Sequence changes in an antibody Fv against an iron-sulfur cluster assembly accessory protein

The target is the iron-sulfur cluster assembly accessory protein of Oscillatoria sp. FACHB-1407.

Target sequence: MIHLSHAAIHELNRLKSRHPNANSVRLAVKPGGCADLHYSLEFGESTTALEHAYQYEGIQLIVDPESLVHLKGITIDYSEDLMGGGFRFHNPNAAHSCDCGNSFVAAHATAEQ

Starting Fv, numbered sequentially along each chain: VH: QVQLLESGAVLARPGTSVKISCKASGFNIAIYIMHWVKQRPGQGLEWIGGNLPLLELVMYDPKFQGRVTITADTSTSTVFMELSSLRSEDTAVYYCARQKFYGFDYWGQGTLVTVSS VL: DIQMTQSPSSLSASVGDRVTITCKASQDVIGRLSWYQQKPEKAPKSLIYYAGRLQDGVPSRFSGSGSGTDYTLTISSLQPEDFATYYCLQTWDTPFTFGGGTKVEIK

Here is the predicted structure of the unmutated complex.
Amino acid sequence: MIHLSHAAIHELNRLKSRHPNANSVRLAVKPGGCADLHYSLEFGESTTALEHAYQYEGIQLIVDPESLVHLKGITIDYSEDLMGGGFRFHNPNAAHSCDCGNSFVAAHATAEQ
Amino acid sequence: QVQLLESGAVLARPGTSVKISCKASGFNIAIYIMHWVKQRPGQGLEWIGGNLPLLELVMYDPKFQGRVTITADTSTSTVFMELSSLRSEDTAVYYCARQKFYGFDYWGQGTLVTVSS
Amino acid sequence: DIQMTQSPSSLSASVGDRVTITCKASQDVIGRLSWYQQKPEKAPKSLIYYAGRLQDGVPSRFSGSGSGTDYTLTISSLQPEDFATYYCLQTWDTPFTFGGGTKVEIK
Repeated sequence: MIHLSHAAIHELNRLKSRHPNANSVRLAVKPGGCADLHYSLEFGESTTALEHAYQYEGIQLIVDPESLVHLKGITIDYSEDLMGGGFRFHNPNAAHSCDCGNSFVAAHATAEQ
Repeated sequence: QVQLLESGAVLARPGTSVKISCKASGFNIAIYIMHWVKQRPGQGLEWIGGNLPLLELVMYDPKFQGRVTITADTSTSTVFMELSSLRSEDTAVYYCARQKFYGFDYWGQGTLVTVSS
Repeated sequence: DIQMTQSPSSLSASVGDRVTITCKASQDVIGRLSWYQQKPEKAPKSLIYYAGRLQDGVPSRFSGSGSGTDYTLTISSLQPEDFATYYCLQTWDTPFTFGGGTKVEIK
């Protein structure tokens, strides 16, 4: 279950207008960033049956199974600050998050030692 | 650290079933997709299926669906593959592998299954 | 099903040569492509994941590149231990499919 705030939905719809061929937004977890893992939001045209789809007002969010392990229960918000607007990730699967808010250390990964 | 240890070689007769295992250490199998891959003697690699226990996700190549069952026991950290109605073309090495970041980063040593009359 | 066409099927090269192996997917796999090395009687070993990311412990002479449908594995200076068969794998859509393999032989 992935939660988008009203502000996040609004901003995603604003960005969608700049990607006229895109059908969906792919939310993924990728290696790197200022911590071990970072979030990726990308507009795209392709989906597969493997992916989980979540519907919001005007937005289809798709998540692959590997990423979903790290994203279950996440809340995605959007807010303005002095540095400009940005997406905020409140992730219950994170052991801790980087100050930038776009990177995190997974709680699952710390047990693999 | 991360290690995948498969069960020993099997000699089986046509029409029977085999169940092979892949014991994982160094990670929690419940949160990874664990795959099975077939390789016939002198041939390439062929994906059979995979299992992600946390999401209750099981995937199969249609060529094997109906004859293969992939299961996991997270309490013993073991993944299983059962192949039924064995034929001579099932003679192959069967690998288990872990998926991480869309690649198979660790592989078991392989289990030789020989099907002969 | 996504077909992975790997070429060449075999090649001969000398130590020190630059070796290039290609995989072409029948449809866009959005970089969810990985490369494996397999020596006789051994399990495959991961080289490259996510199109171009080098697996830990793999020598830097190995590199991957490409996007969309076209992907390349490059060995910048072939070493004697690189004699093996190489496979690509797409993990975009099921069934996941390997390329047919490239056998690299030393001249």

All structures and effects on binding are computed, and none has been measured.

In round 1, heavy-chain L55Y+Q99L with light-chain Y50E scores far below the starting design. Originally, heavy-chain L55 rests on target P65 and L68, heavy-chain Q99 hydrogen-bonds to target E66, and light-chain Y50 lies against target K30. The variant cannot be placed reliably on the target, and no single change can be blamed.

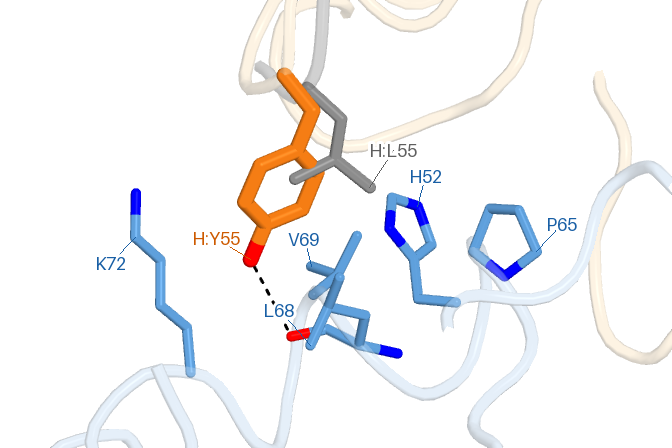
Heavy-chain L55Y, with the old side chain in gray, the new one in orange, and target residues including P65, L68 and K72 in blue. These views use one predicted model apiece and draw its polar contacts as dashes; only those that persist from model to model count as bonds in the text.

Round 2, heavy-chain F27H+L57P with light-chain R53S, makes the modelled interaction much weaker. It replaces side chains that cover two target prolines, heavy-chain L57 on P65 and light-chain R53 on P31. The new proline might also distort CDR-H2, but the predicted complex is too uncertain to tell.

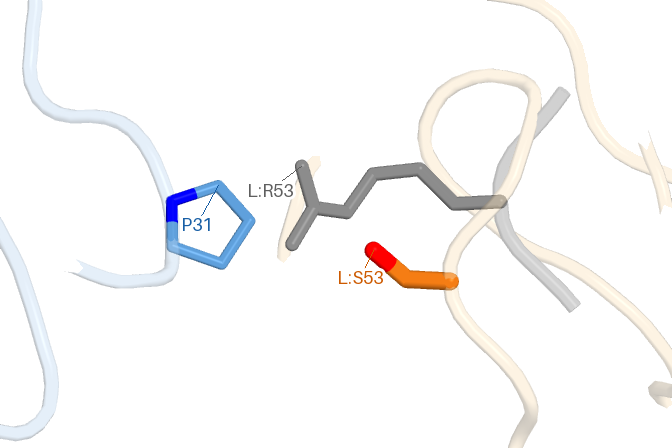
Light-chain R53S beside target P31.

Heavy-chain G26P+F101Y, in round 3, scores about level with the start. The tyrosine keeps the phenylalanine's contacts with target P31 and L37 and its backbone hydrogen bond to target E66, so the added hydroxyl appears to offer little. The proline stays at the fringe of the interface.

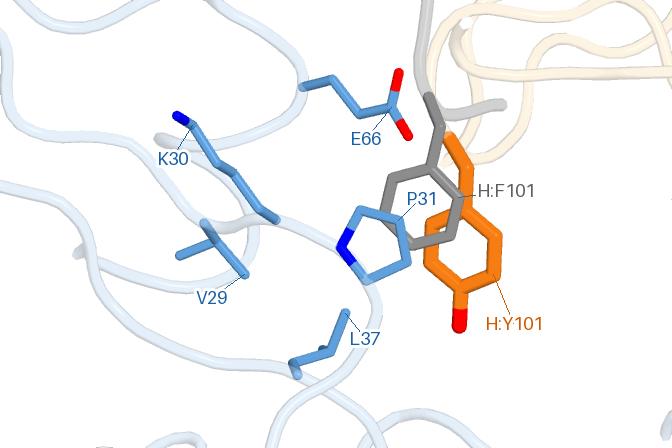
Heavy-chain F101Y with target P31, L37 and E66.

In round 4, heavy-chain V58L+Y102W with light-chain G31Y leaves the modelled interaction essentially unchanged. Of the three positions, only heavy-chain 102 steadily reaches the target. Tryptophan there retains the hydrogen bonds to target D64 and E66 but gives up the one to S67, while light-chain R32 loses its salt bridge to target D64.

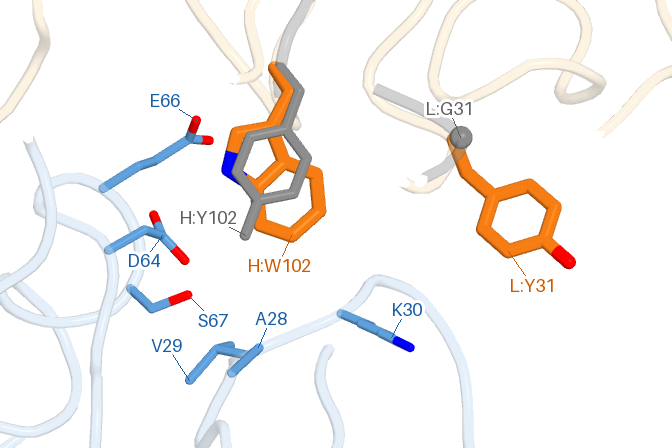
Heavy-chain Y102W and light-chain G31Y, shown with target D64, E66 and S67.

Round 5 introduces heavy-chain G26R, which scores about the same as the start. Even this long, positive side chain only grazes target E112 and Q113, forming no salt bridge.

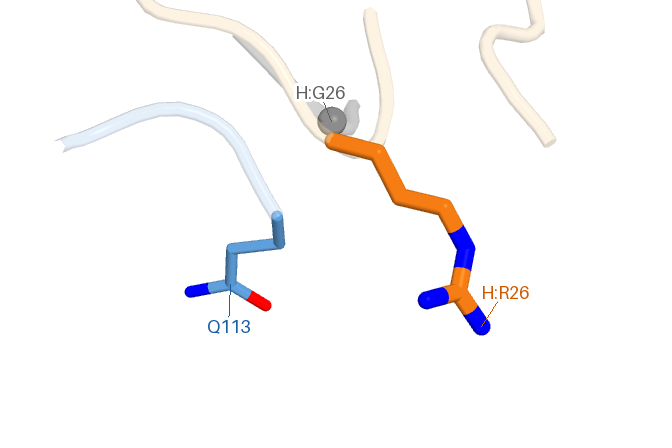
Heavy-chain G26R near target Q113.

With heavy-chain Y32L+R98Y and light-chain D93I in round 6, the modelled interaction gets far weaker. Leucine cannot supply the hydrogen bond from heavy-chain Y32 to target E112, and light-chain D93I removes a charged group beside target T48. Either could matter, but there is no dependable model of the new contacts.

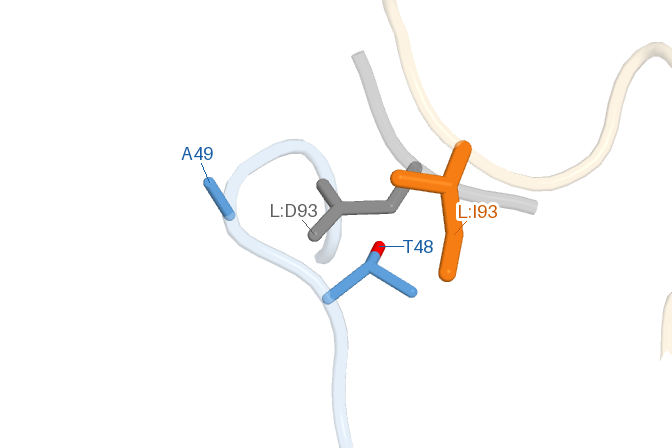
Light-chain D93I beside target T48 and A49.

Round 7 pairs heavy-chain Y32L with light-chain T94W and scores below the start. The tryptophan sits on target L50 as threonine does, whereas the leucine hardly reaches target E112. Losing the tyrosine's hydrogen bond and packing there is the likelier cause, although the two changes are not separated.

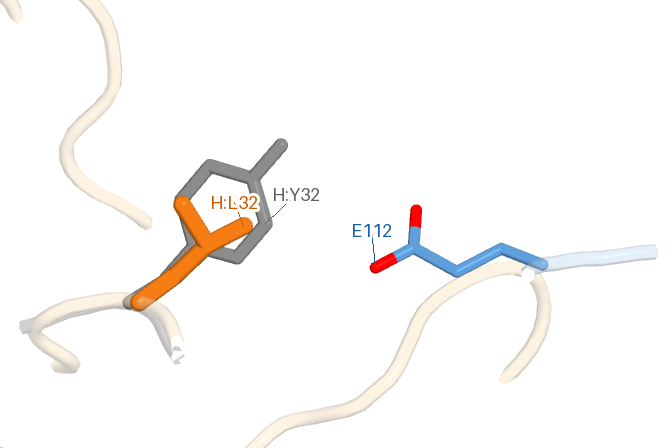
Heavy-chain Y32L near target E112.

In round 8, heavy-chain L54E makes the modelled interaction stronger and gives a new running best. The leucine lies against target V69, while the glutamate forms a salt bridge with target K72. Pairing with this lysine is apparently worth more than the nonpolar contact it replaces.

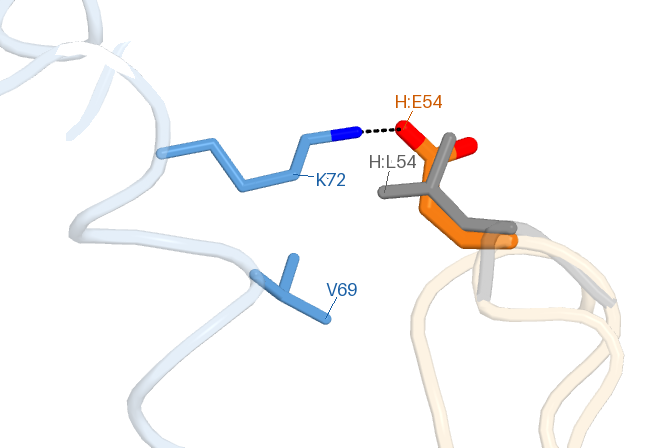
Heavy-chain L54E with target V69 and K72.

Heavy-chain L52Q, added in round 9, scores below the running best. Leucine spans target P65 and V69, but glutamine keeps only the V69 contact. A polar amide is probably a poor match for this nonpolar face of the target helix.

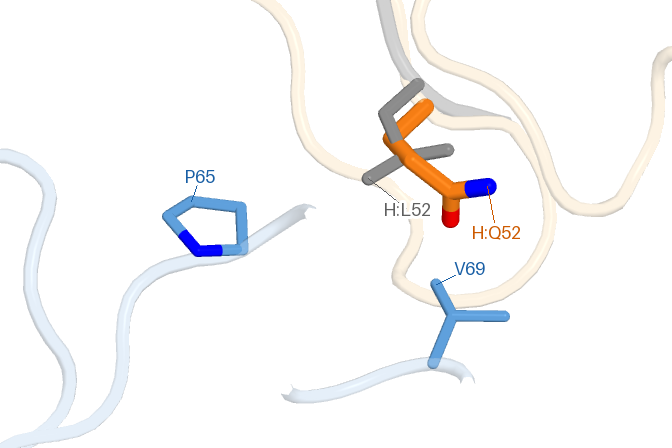
Heavy-chain L52Q with target P65 and V69.

Round 10 combines heavy-chain F101H with light-chain I30R, and the modelled interaction gets stronger, so both are carried forward. The smaller histidine lets go of target K30 and L37 but keeps the P31 contact and the backbone hydrogen bond to E66. The arginine hydrogen-bonds to target S46, where isoleucine merely brushes target R26. Elsewhere, heavy-chain Y102 gains a hydrogen bond to the backbone of target V29, and light-chain R32 no longer sits near the similarly charged target R26. New polar contacts and less repulsion may explain the gain, which cannot be assigned to either change alone.

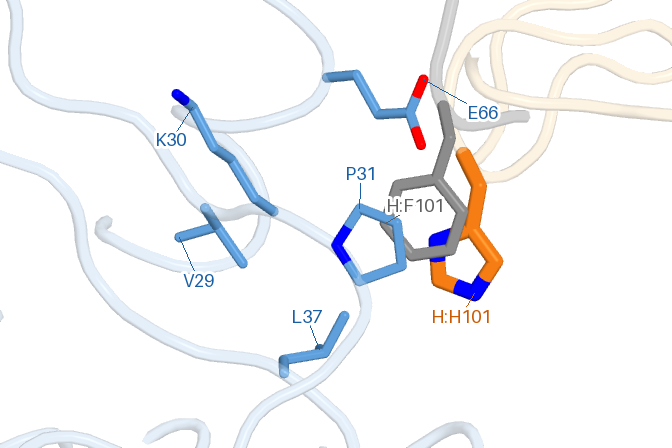
Heavy-chain F101H with target K30, P31, L37 and E66.

In round 11, heavy-chain Y32A weakens the modelled interaction. Alanine loses both the packing and the hydrogen bond with target E112, and a new salt bridge from heavy-chain K100 to that glutamate does not make up the difference. This isolated change supports the reading of round 7 that the tyrosine matters.

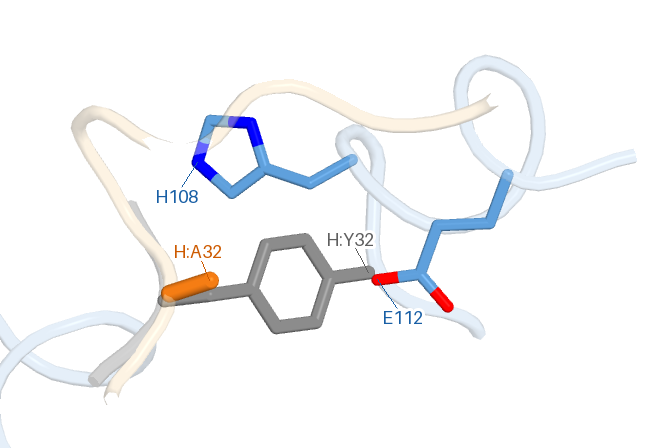
Heavy-chain Y32A with target H108 and E112.

Round 12, heavy-chain I31L+Y102W with light-chain A51E, scores above the running best and replaces it. The leucine keeps the isoleucine's contacts with target V69 and H108, and the glutamate makes no lasting contact. The tryptophan surrenders hydrogen bonds to target V29 and S67, retains those to D64 and E66, and extends its larger ring onto K30. Light-chain Y50 gains a hydrogen bond to that same lysine, although light-chain R32 now lies unfavorably close to it and loses its salt bridge to target D64. Better engagement of target K30 may outweigh these costs. However, heavy-chain Y102W is also part of the neutral round 4, so any benefit from it may depend on its surroundings.

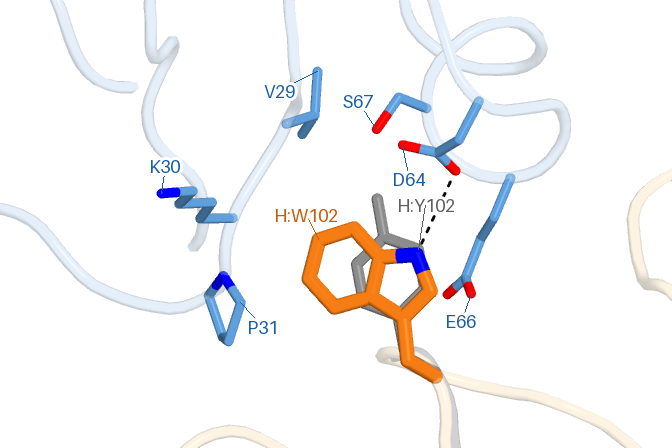
Heavy-chain Y102W with target K30, D64, E66 and S67.

Light-chain Y50R, in round 13, scores far below the running best. The arginine still touches target P31, but it puts a positive charge beside target K30 in place of the tyrosine's packing and hydrogen bond. Heavy-chain W102 also loses its contact with target K30 and its hydrogen bond to target D64, suggesting that repulsion unsettles the neighboring interface.

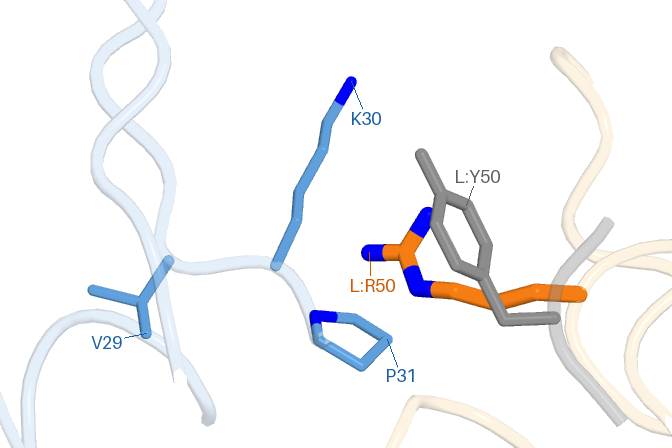
Light-chain Y50R with target V29, K30 and P31.

In round 14, light-chain Y50F+R53W leaves the modelled interaction about as it is and is not kept. Both rings lie on target P31, with the phenylalanine also covering target K30 and the tryptophan reaching target G32. Hydrogen bonds to target K30 and the P31 backbone disappear, perhaps offset by the added packing and a regained bond from light-chain R30 to target S46.

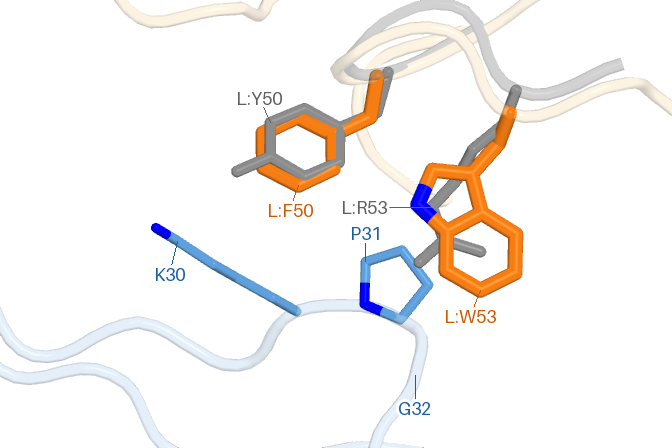
Light-chain Y50F+R53W with target K30, P31 and G32.

Round 15 brings light-chain T94I, which scores on a par with the running best and is not carried forward. The side chain trades contact with target L50 for contact with target A49, one nonpolar neighbor for another.

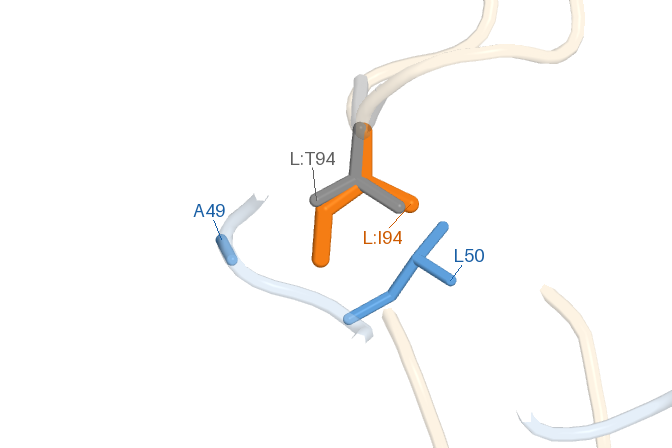
Light-chain T94I with target A49 and L50.

With heavy-chain L52I+Q99N and light-chain D93I in round 16, the modelled interaction becomes much weaker. Heavy-chain I52 still covers target P65 and V69, but the shorter heavy-chain N99 loses the hydrogen bond to target E66. Light-chain I93 touches target T47 and T48 without replacing the aspartate's bond to the target A49 backbone. The two lost bonds are plausible causes, though neither is tested alone.

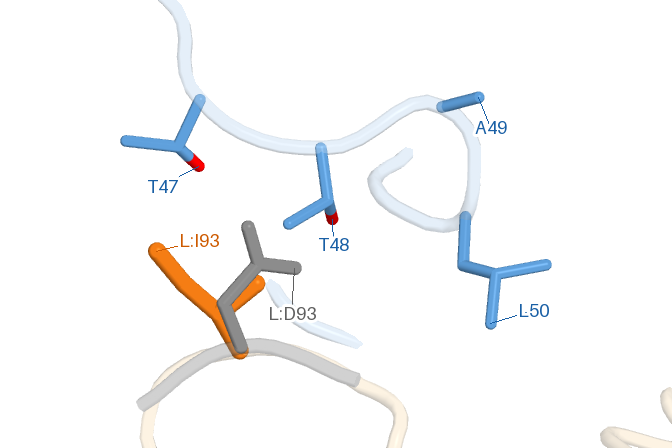
Light-chain D93I with target T47, T48 and A49.

The overall best is the round 12 design, which scores far above the start and has a confidently predicted interface. It carries heavy-chain I31L+L54E+F101H+Y102W and light-chain I30R+A51E.

Final Fv: VH: QVQLLESGAVLARPGTSVKISCKASGFNIALYIMHWVKQRPGQGLEWIGGNLPELELVMYDPKFQGRVTITADTSTSTVFMELSSLRSEDTAVYYCARQKHWGFDYWGQGTLVTVSS VL: DIQMTQSPSSLSASVGDRVTITCKASQDVRGRLSWYQQKPEKAPKSLIYYEGRLQDGVPSRFSGSGSGTDYTLTISSLQPEDFATYYCLQTWDTPFTFGGGTKVEIK

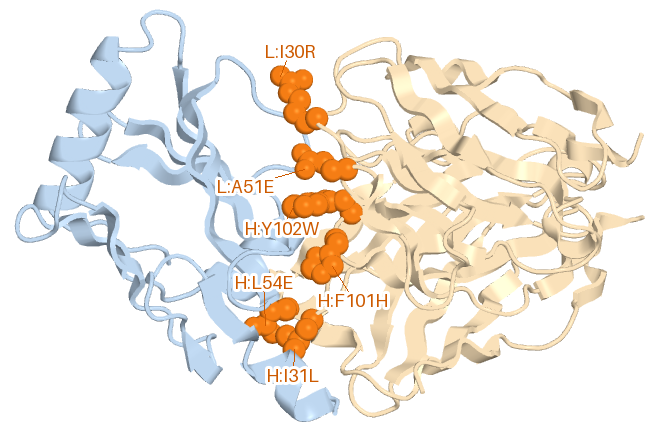
The final complex, with the target in pale blue, the binder in pale orange and side chains that differ from the start as orange spheres.

Against this target, the predictions favor nonpolar side chains at heavy-chain 31, 52, 55 and 57 over the patch formed by target P65, L68 and V69, bordered by a glutamate at heavy-chain 54 for target K72. They favor tyrosine at heavy-chain 32 for target E112, and rings at heavy-chain 101 and 102 and light-chain 50 around target K30, P31 and D64, with the CDR-H3 backbone bonded to target E66. Light-chain W92, T94 and F96 add packing across target R26, T48 and L50. Keeping the hydrogen bonds of heavy-chain Q99 and light-chain D93 also appears favorable, though that evidence comes only from combined changes. The clearest things to avoid, by these predictions, are a positive charge at light-chain 50, a polar side chain at heavy-chain 52 and loss of the tyrosine at heavy-chain 32.